# Designing a minibinder for an HK97 gp10 family phage protein

How does a small protein grip a surface where a β-strand runs beside greasy helices fringed with charges? It must pair backbone with backbone, fit side chains into the available space, and compensate for any polar group it takes out of water. Our target is an HK97 gp10 family phage protein from Eubacteriales, and our binder has 65 residues.

Target sequence: MSNFNMNIDELADMLEQKRNRTKAALEIYANSSALKLQNNARRNKQWKDHTHDARNRLNTTWQWKNENLLSIALSHGVDYGIYLEKGTSPHVITGNPWLYWQGASHPVRRVNHPGAKPYPIIMPTINEIGPQVMTGLSILLR

Starting binder: MKKKIISELIDFIDPFDNIYVKVKQYVEEDDDGSRRFIVEIELEQKELSKEELEEILKKIKKELQ

Co-folded model of the target and the binder:
């Protein structure tokens, strides 16, 4: 019927080529997805005017952590990340490197502000872009 | 550090179910309250014995008939 003549060595090589092509495709996809995550987070309506520098400090990266593990990350710098994700507390004291003191179960003195609503960036970006990343990956891997 | 897993997916990328992808989406929170959104994509390959490769070849030949 067919002149199919593949041996086991050729099958193994074909599977390795598939694996290598998949790795190359994942790199392209990771770069594209990192850009989508960064762009979505930066255009979030909850940025205030005075937090413009925080928007520019958003960082998306991707890397192979090992031969088989690719990681894509969206993060804030610590100073702005705390401010935006936990709510606006523009008078949070950072001059004391500790938010607690020895012998206490919580910080001795925090600025006694009522606080403002949290302006989270990471969670809205996850909710909006996360499904797109998963769907795009599923299509890529068909 | 705290992790909250948002989603997890396993999908096979070859028709013989020996190469697959595990995808996790999660949030990490550091002690200072900063957060990161992470997508991890792990590419796995089942190590196939000579006997398993021969069985795959038999299936391919059978499908072509």
């Amino acid at each position: 019927m067919s002149n199919f003549n593949m041996n086991i060595d050729e099958l193994a090589d074909m599977l390795e080529q598939k694996r290598n092509r998949t790795k190359a495709a994942l790199e392209i996809y990771a770069n594209s997805s990192a850009l989508k995550l960064q762009n979505n987070a930066r255009r979030n309506k909850q940025w205030k005017d005075h937090t413009h520098d925080a928007r520019n400090r958003l960082n998306t990266t991707w890397q192979w952590k090992n031969e088989n593990l690719l990681s894509i990350a969206l993060s804030h710098g610590v100073d702005y990340g705390i401010y935006l994700e936990k709510g606006t507390s523009p008078h949070v004291i950072t001059g004391n490197p500790w938010l607690y003191w020895q012998g206490a179960s919580h910080p001795v003195r925090r600025v006694n502000h009522p606080g403002a609503k949290p302006y989270p960036i990471i969670m809205p970006t996850i909710n909006e872009i996360g499904p797109q990343v998963m769907t795009g990956l599923s299509i890529l891997l068909r | 550090m705290k992790k909250k897993i948002i989603s997890e997916l396993i999908d096979f990328i070859d028709p013989f179910d020996n190469i697959y992808v595990k995808v996790k989406q999660y949030v990490e929170e550091d002690d200072d309250g900063s957060r990161r959104f992470i997508v991890e994509i792990e590419l796995e390959q089942k190590e196939l014995s000579k006997e398993e490769l021969e069985e795959i070849l038999k299936k391919i030949k059978k499908e072509l008939q």

Every structure and binding effect here is computed, not measured. Mutations always refer to the binder, and each design is compared with the parent, the best design so far.

## Design 1

Problem: True or false: N18E with L53E strengthens binding.

Solution: False; predicted binding weakens. Helix residue L53 rests against target I8 and L11, whereas E53 only grazes target A12. Loop position 18 loses its faint contact with target L15, and the binder docks differently. Charge beside a greasy patch is a plausible cause, but neither mutation is tested alone.

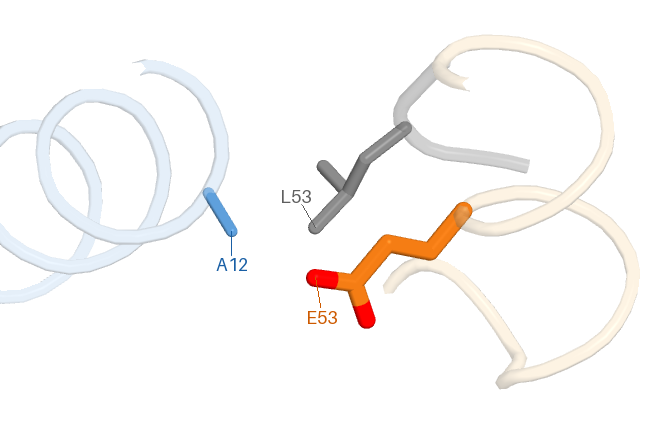
L53E near target A12, with the old binder overlaid on the new pose; close-ups show old side chains gray, new ones orange and target residues blue. The close-ups each come from a single predicted structure, whose polar contacts are dashed; only those that persist from model to model count as bonds in the text.

## Design 2

Problem: Is the binder improved by L48F with E54Q?

Solution: It appears not; the prediction hardly changes. The larger loop residue F48 settles against target L15, but binder I19 leaves that leucine as the pose shifts, perhaps an even trade. Helix position 54 keeps touching target I8.

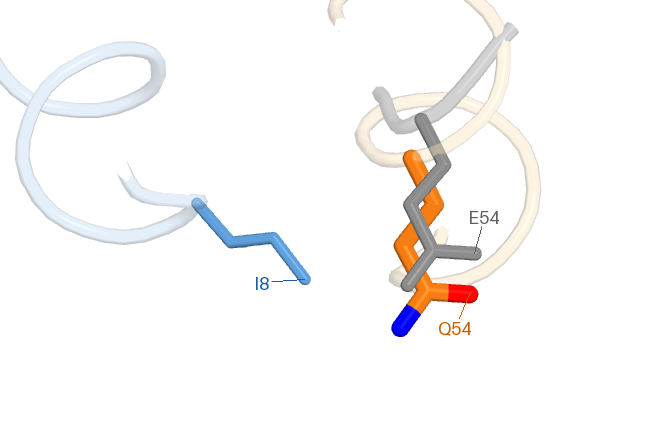
E54Q and target I8, with the old binder overlaid on the new pose.

## Design 3

Problem: How does R35K compare with the parent?

Solution: It probably underperforms. R35, on the third strand, forms a salt bridge with target E85; K35 merely brushes target V78 in a different pose. Lysine keeps the charge but lacks arginine's broad hydrogen-bonding group, which may matter in this parent.

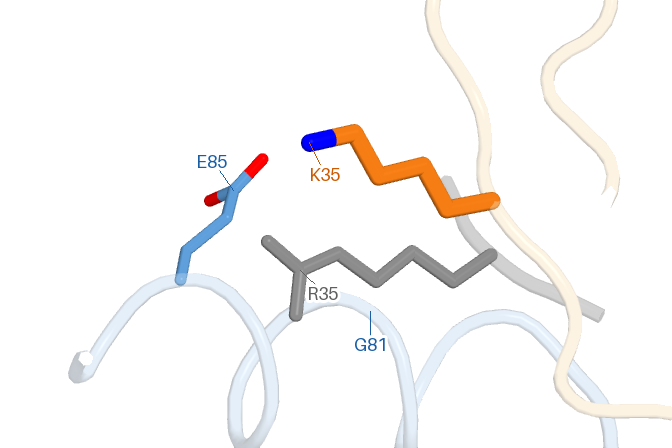
R35K with target G81 and E85, the old binder overlaid on the new pose.

## Design 4

Problem: Does L9V with E54N retain less affinity than the parent?

Solution: No, predicted affinity is similar. Shortening first-strand residue 9 loses target M134, while N54 still meets target I8. Binder I13, I19 and Q25 also shed contacts, possibly offset by a new salt bridge from binder D14 to target K18.

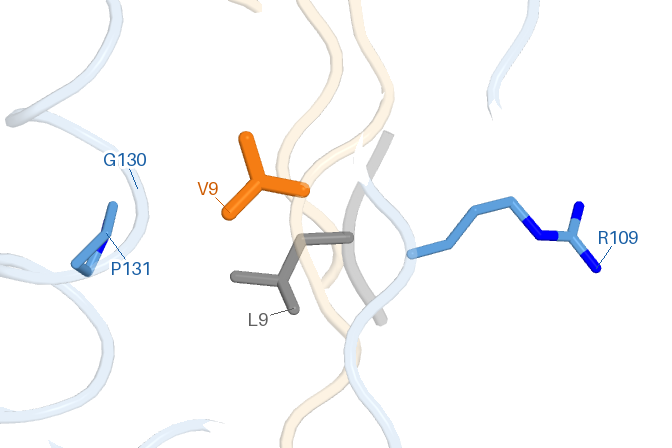
L9V with target R109, G130 and P131, the old binder overlaid on the new pose.

## Design 5

Problem: Would you call I13A a stronger or weaker binder?

Solution: Neither; it is predicted to be comparable. Alanine gives up this loop residue's contacts with target T22 and L141, while binder D14 gains target K18. The salt bridge from binder R35 also disappears, so its loss alone seems insufficient to explain design 3.

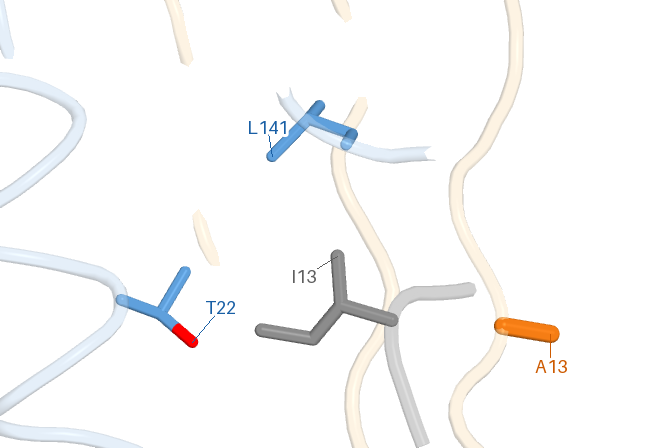
I13A with target T22 and L141.

## Design 6

Problem: What is the likely effect of L9F?

Solution: Likely no real change. The ring lies against target M134 just as leucine does, so the extra bulk finds no new partner.

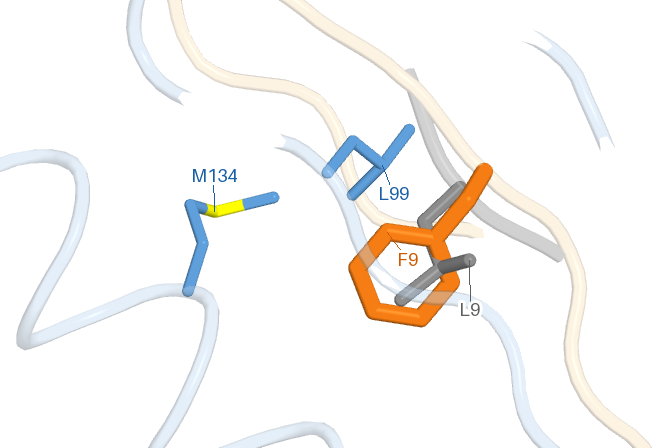
L9F with target L99 and M134, the old binder overlaid on the new pose.

## Design 7

Problem: True or false: D11F strengthens binding.

Solution: True, predicted binding improves. D11, on the first strand, only skims target S138; F11 covers target L137, S138 and L141. Replacing a carboxylate with a ring probably buries this largely nonpolar helix face, outweighing lost contacts with target I82 and V133. D11F is carried forward in the new parent.

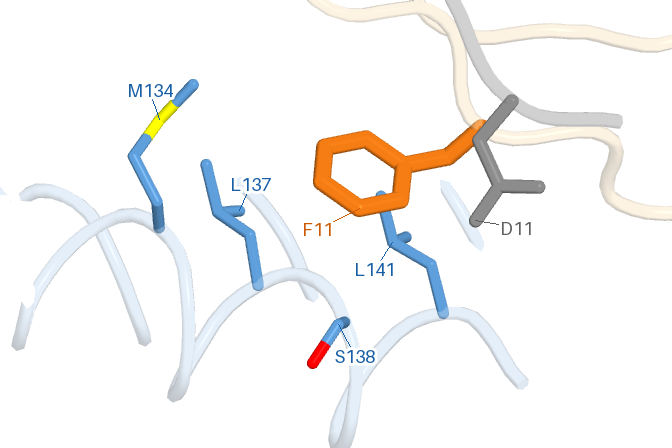
D11F with target M134, L137, S138 and L141.

## Design 8

Problem: Is the binder improved by F11Y with L64Y?

Solution: It appears not; predicted binding holds steady. Y11 keeps target S138 and L141 and trades L137 for M134. At the end of the binder's helix, Y64 meets target F4 as leucine does. A few contacts elsewhere lapse, and the added hydroxyls bring no evident benefit.

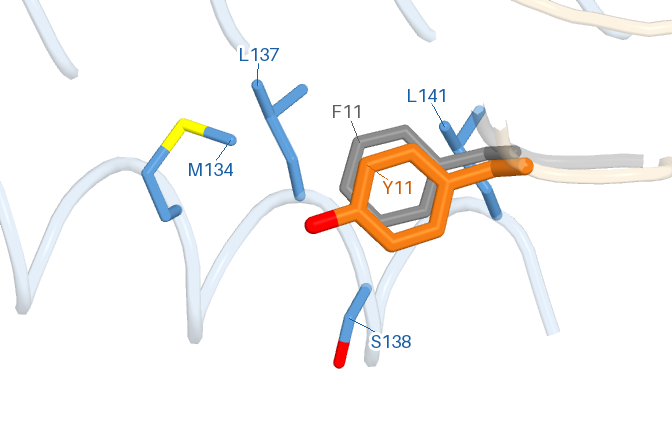
F11Y with target M134, L137, S138 and L141.

## Design 9

Problem: How does I41L compare with the parent?

Solution: It probably matches it. This third-strand residue keeps its packing and backbone hydrogen bond with target L70, but exchanges target L26 and L137 for Y29. Binder I38 gains target A73, while binder Q25 releases target G130. An isomer seems to redistribute contact without filling more space.

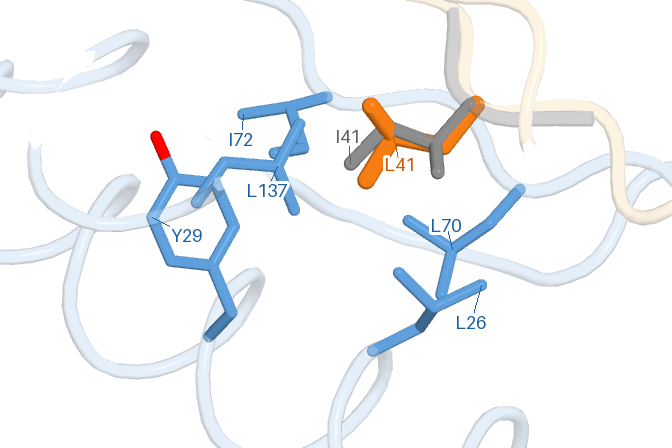
I41L with target L26, Y29, L70, I72 and L137.

## Design 10

Problem: Does S7A retain less affinity than the parent?

Solution: No, about the same is expected. Either side chain at this first-strand position scarcely reaches target M134, so the hydroxyl seems dispensable. The salt bridge from binder E29 to target K86 vanishes at no apparent net cost.

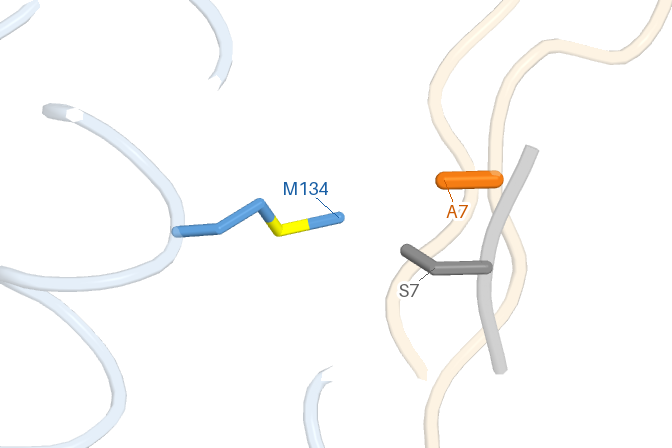
S7A beside target M134.

## Design 11

Problem: Would you call R36S a stronger or weaker binder?

Solution: Neither, by prediction. Serine on the third strand still touches target S75, suggesting that this contact needs neither arginine's length nor its charge.

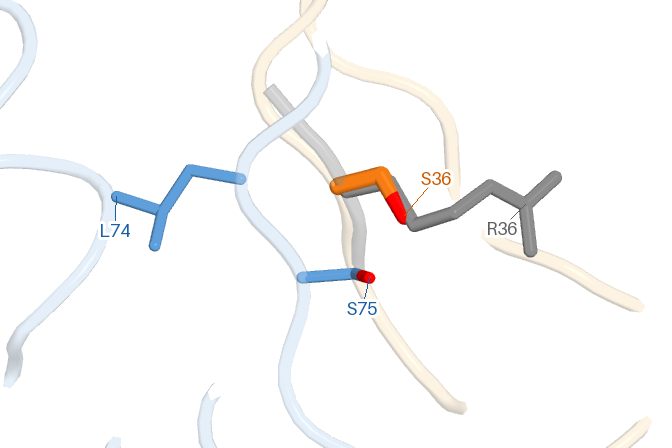
R36S with target L74 and S75.

## Design 12

Problem: What is the likely effect of L43K?

Solution: Likely a loss in binding. L43, on the third strand, nestles against target R19 and K23 and pairs its backbone with target N68. Lysine keeps K23 and that pairing, reaches target W64, and adds hydrogen bonds to target E67 and N68. However, it leaves R19, and binder I13 leaves target T22. The new bonds may not repay the lost packing and the added charge near basic residues.

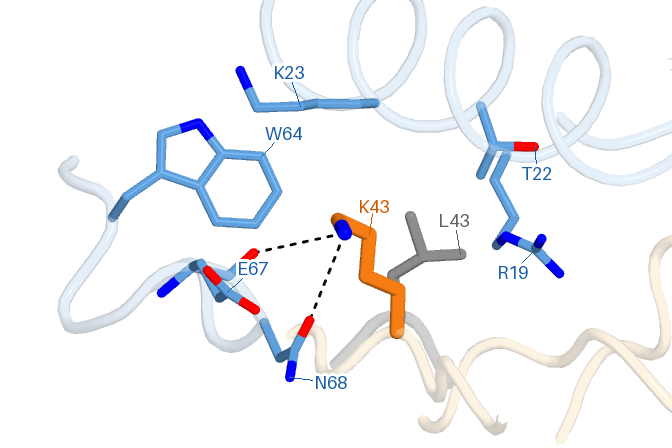
L43K with target R19, T22, K23, W64, E67 and N68.

## Design 13

Problem: True or false: L9E with I41F strengthens binding.

Solution: True, the model predicts improvement. F41 keeps isoleucine's contacts with target L26, L70 and L137, including the backbone bond, and adds Y29, A30, I72 and V133. E9 still lies against target M134. Better filling of the hydrophobic pocket is the likelier explanation, though the pair is never separated. Both mutations join D11F in the new parent.

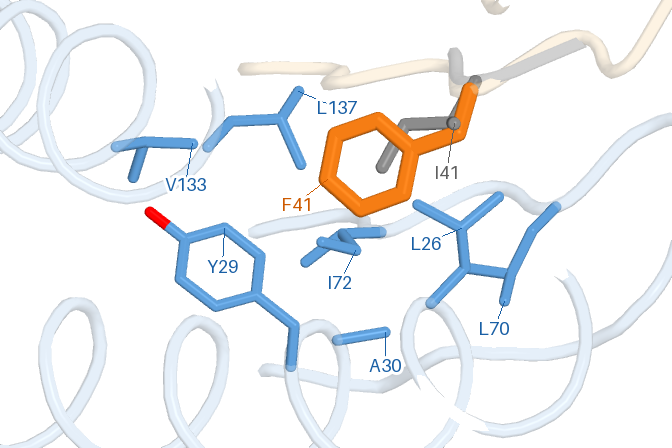
I41F with target L26, Y29, A30, L70, I72, V133 and L137.

## Design 14

Problem: Is the binder improved by L43I with K61E?

Solution: It appears not; predicted binding worsens. I43 abandons target R19 and K23 for L137, and its backbone bonds to target L70 instead of N68, suggesting that the strand has slipped. In the helix, E61 makes closer contact with target F4 than lysine does. Either mutation could contribute to the loss.

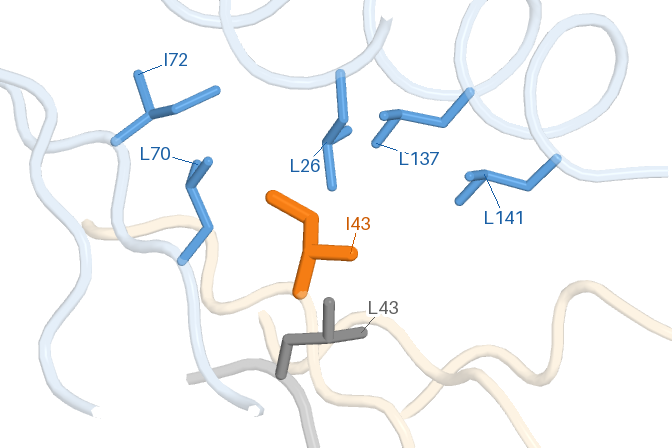
L43I with target L26, L70, I72, L137 and L141, the old binder overlaid on the new pose.

## Design 15

Problem: How does D14N with L43I compare with the parent?

Solution: It probably underperforms. Loop residue 14 leaves target L15 and only grazes L141. I43 again bonds to target L70, now lying against L70, I72 and L137. As the pose shifts, binder I6, E9 and F11 lose contacts. The recurring slip points toward isoleucine's branching, although L43I is never tested alone.

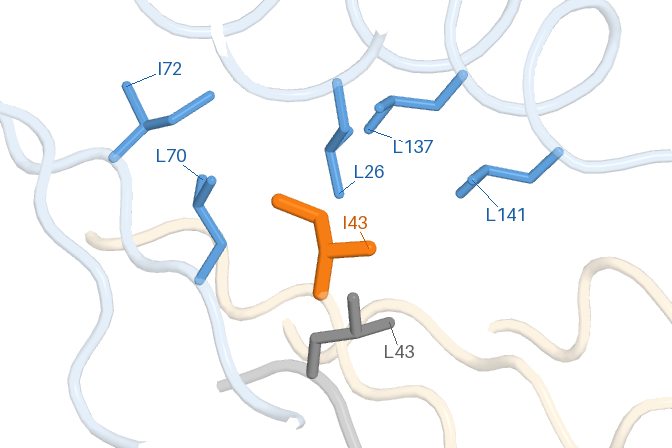
L43I among target L26, L70, I72, L137 and L141, the old binder overlaid on the new pose.

## Design 16

Problem: Does R35V with R36K retain less affinity than the parent?

Solution: No, modelled affinity is about level. In this parent R35 makes only glancing contacts, so there is no steady salt bridge to lose, which may explain the contrast with design 3. V35 settles against target I82 and I122, and K36 keeps target S75.

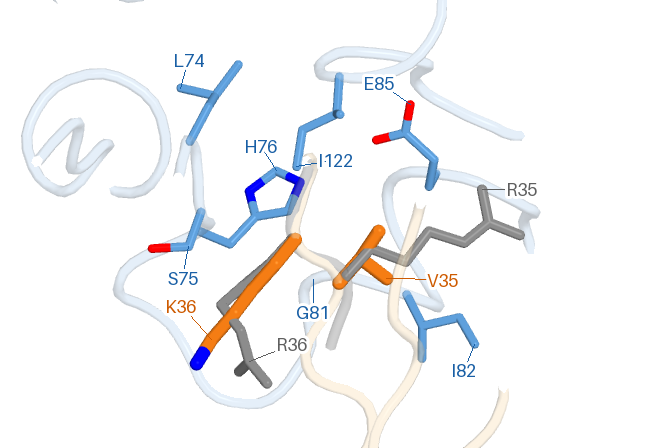
R35V and R36K with target L74, S75, H76, G81, I82, E85 and I122.

## Design 17

Problem: Would you call L57A a stronger or weaker binder?

Solution: Neither; the prediction is comparable. Alanine loses this helix residue's contacts with target M6, N7, I8 and L11, and binder I19 and K50 lose contacts too. The contacts do not explain why this costs so little.

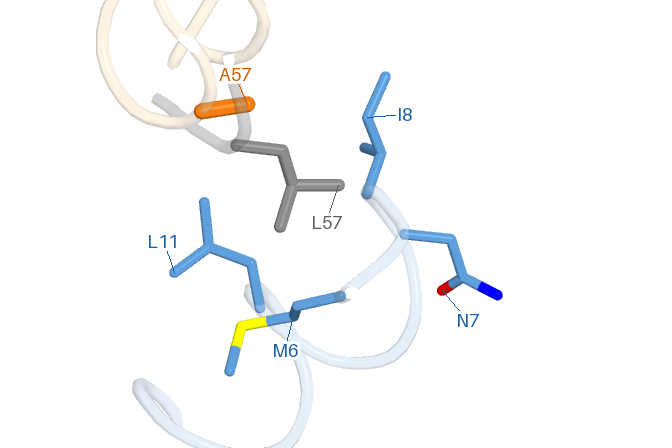
L57A with target M6, N7, I8 and L11.

## What this target wants

The best overall is design 13, carrying L9E, D11F and I41F. It is predicted to bind better than the start, with a confidently modelled interface.

Final binder: MKKKIISEEIFFIDPFDNIYVKVKQYVEEDDDGSRRFIVEFELEQKELSKEELEEILKKIKKELQ

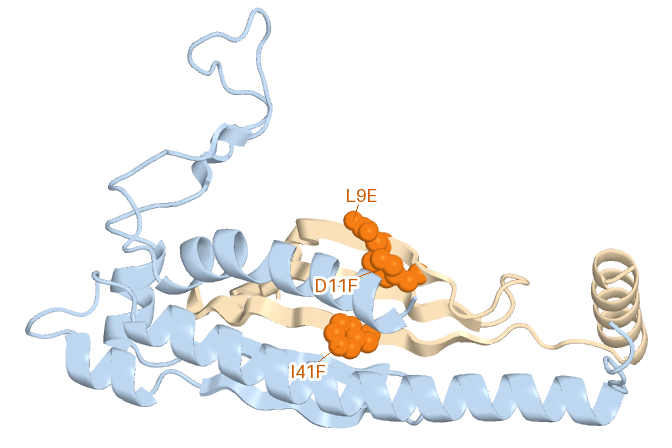
The final complex, with the target pale blue, the binder pale orange and side chains that differ from the start as orange spheres.

The predictions favor a binder strand whose residues 37, 39, 41 and 43 pair with the backbones of target L74, I72, L70 and N68. They favor an aromatic ring at binder position 11, over target L137 and L141, and probably phenylalanine at 41, in the pocket around target L26, Y29 and V133. Leucine is preferred at 43, against target R19 and K23.

The binder's helix covers target F4, I8 and L11 with nonpolar side chains; L53 seems worth keeping, although L57 can shrink. Binder positions 7, 9, 13, 36 and 54 tolerate the substitutions tried, while the effect of changing 35 seems to depend on the parent and the replacement.

The predictions argue against aspartate at binder position 11, lysine at 43 and, less certainly, isoleucine at 43 or glutamate at 53. Above all, they favor filling nonpolar space while keeping the strand pairing in register.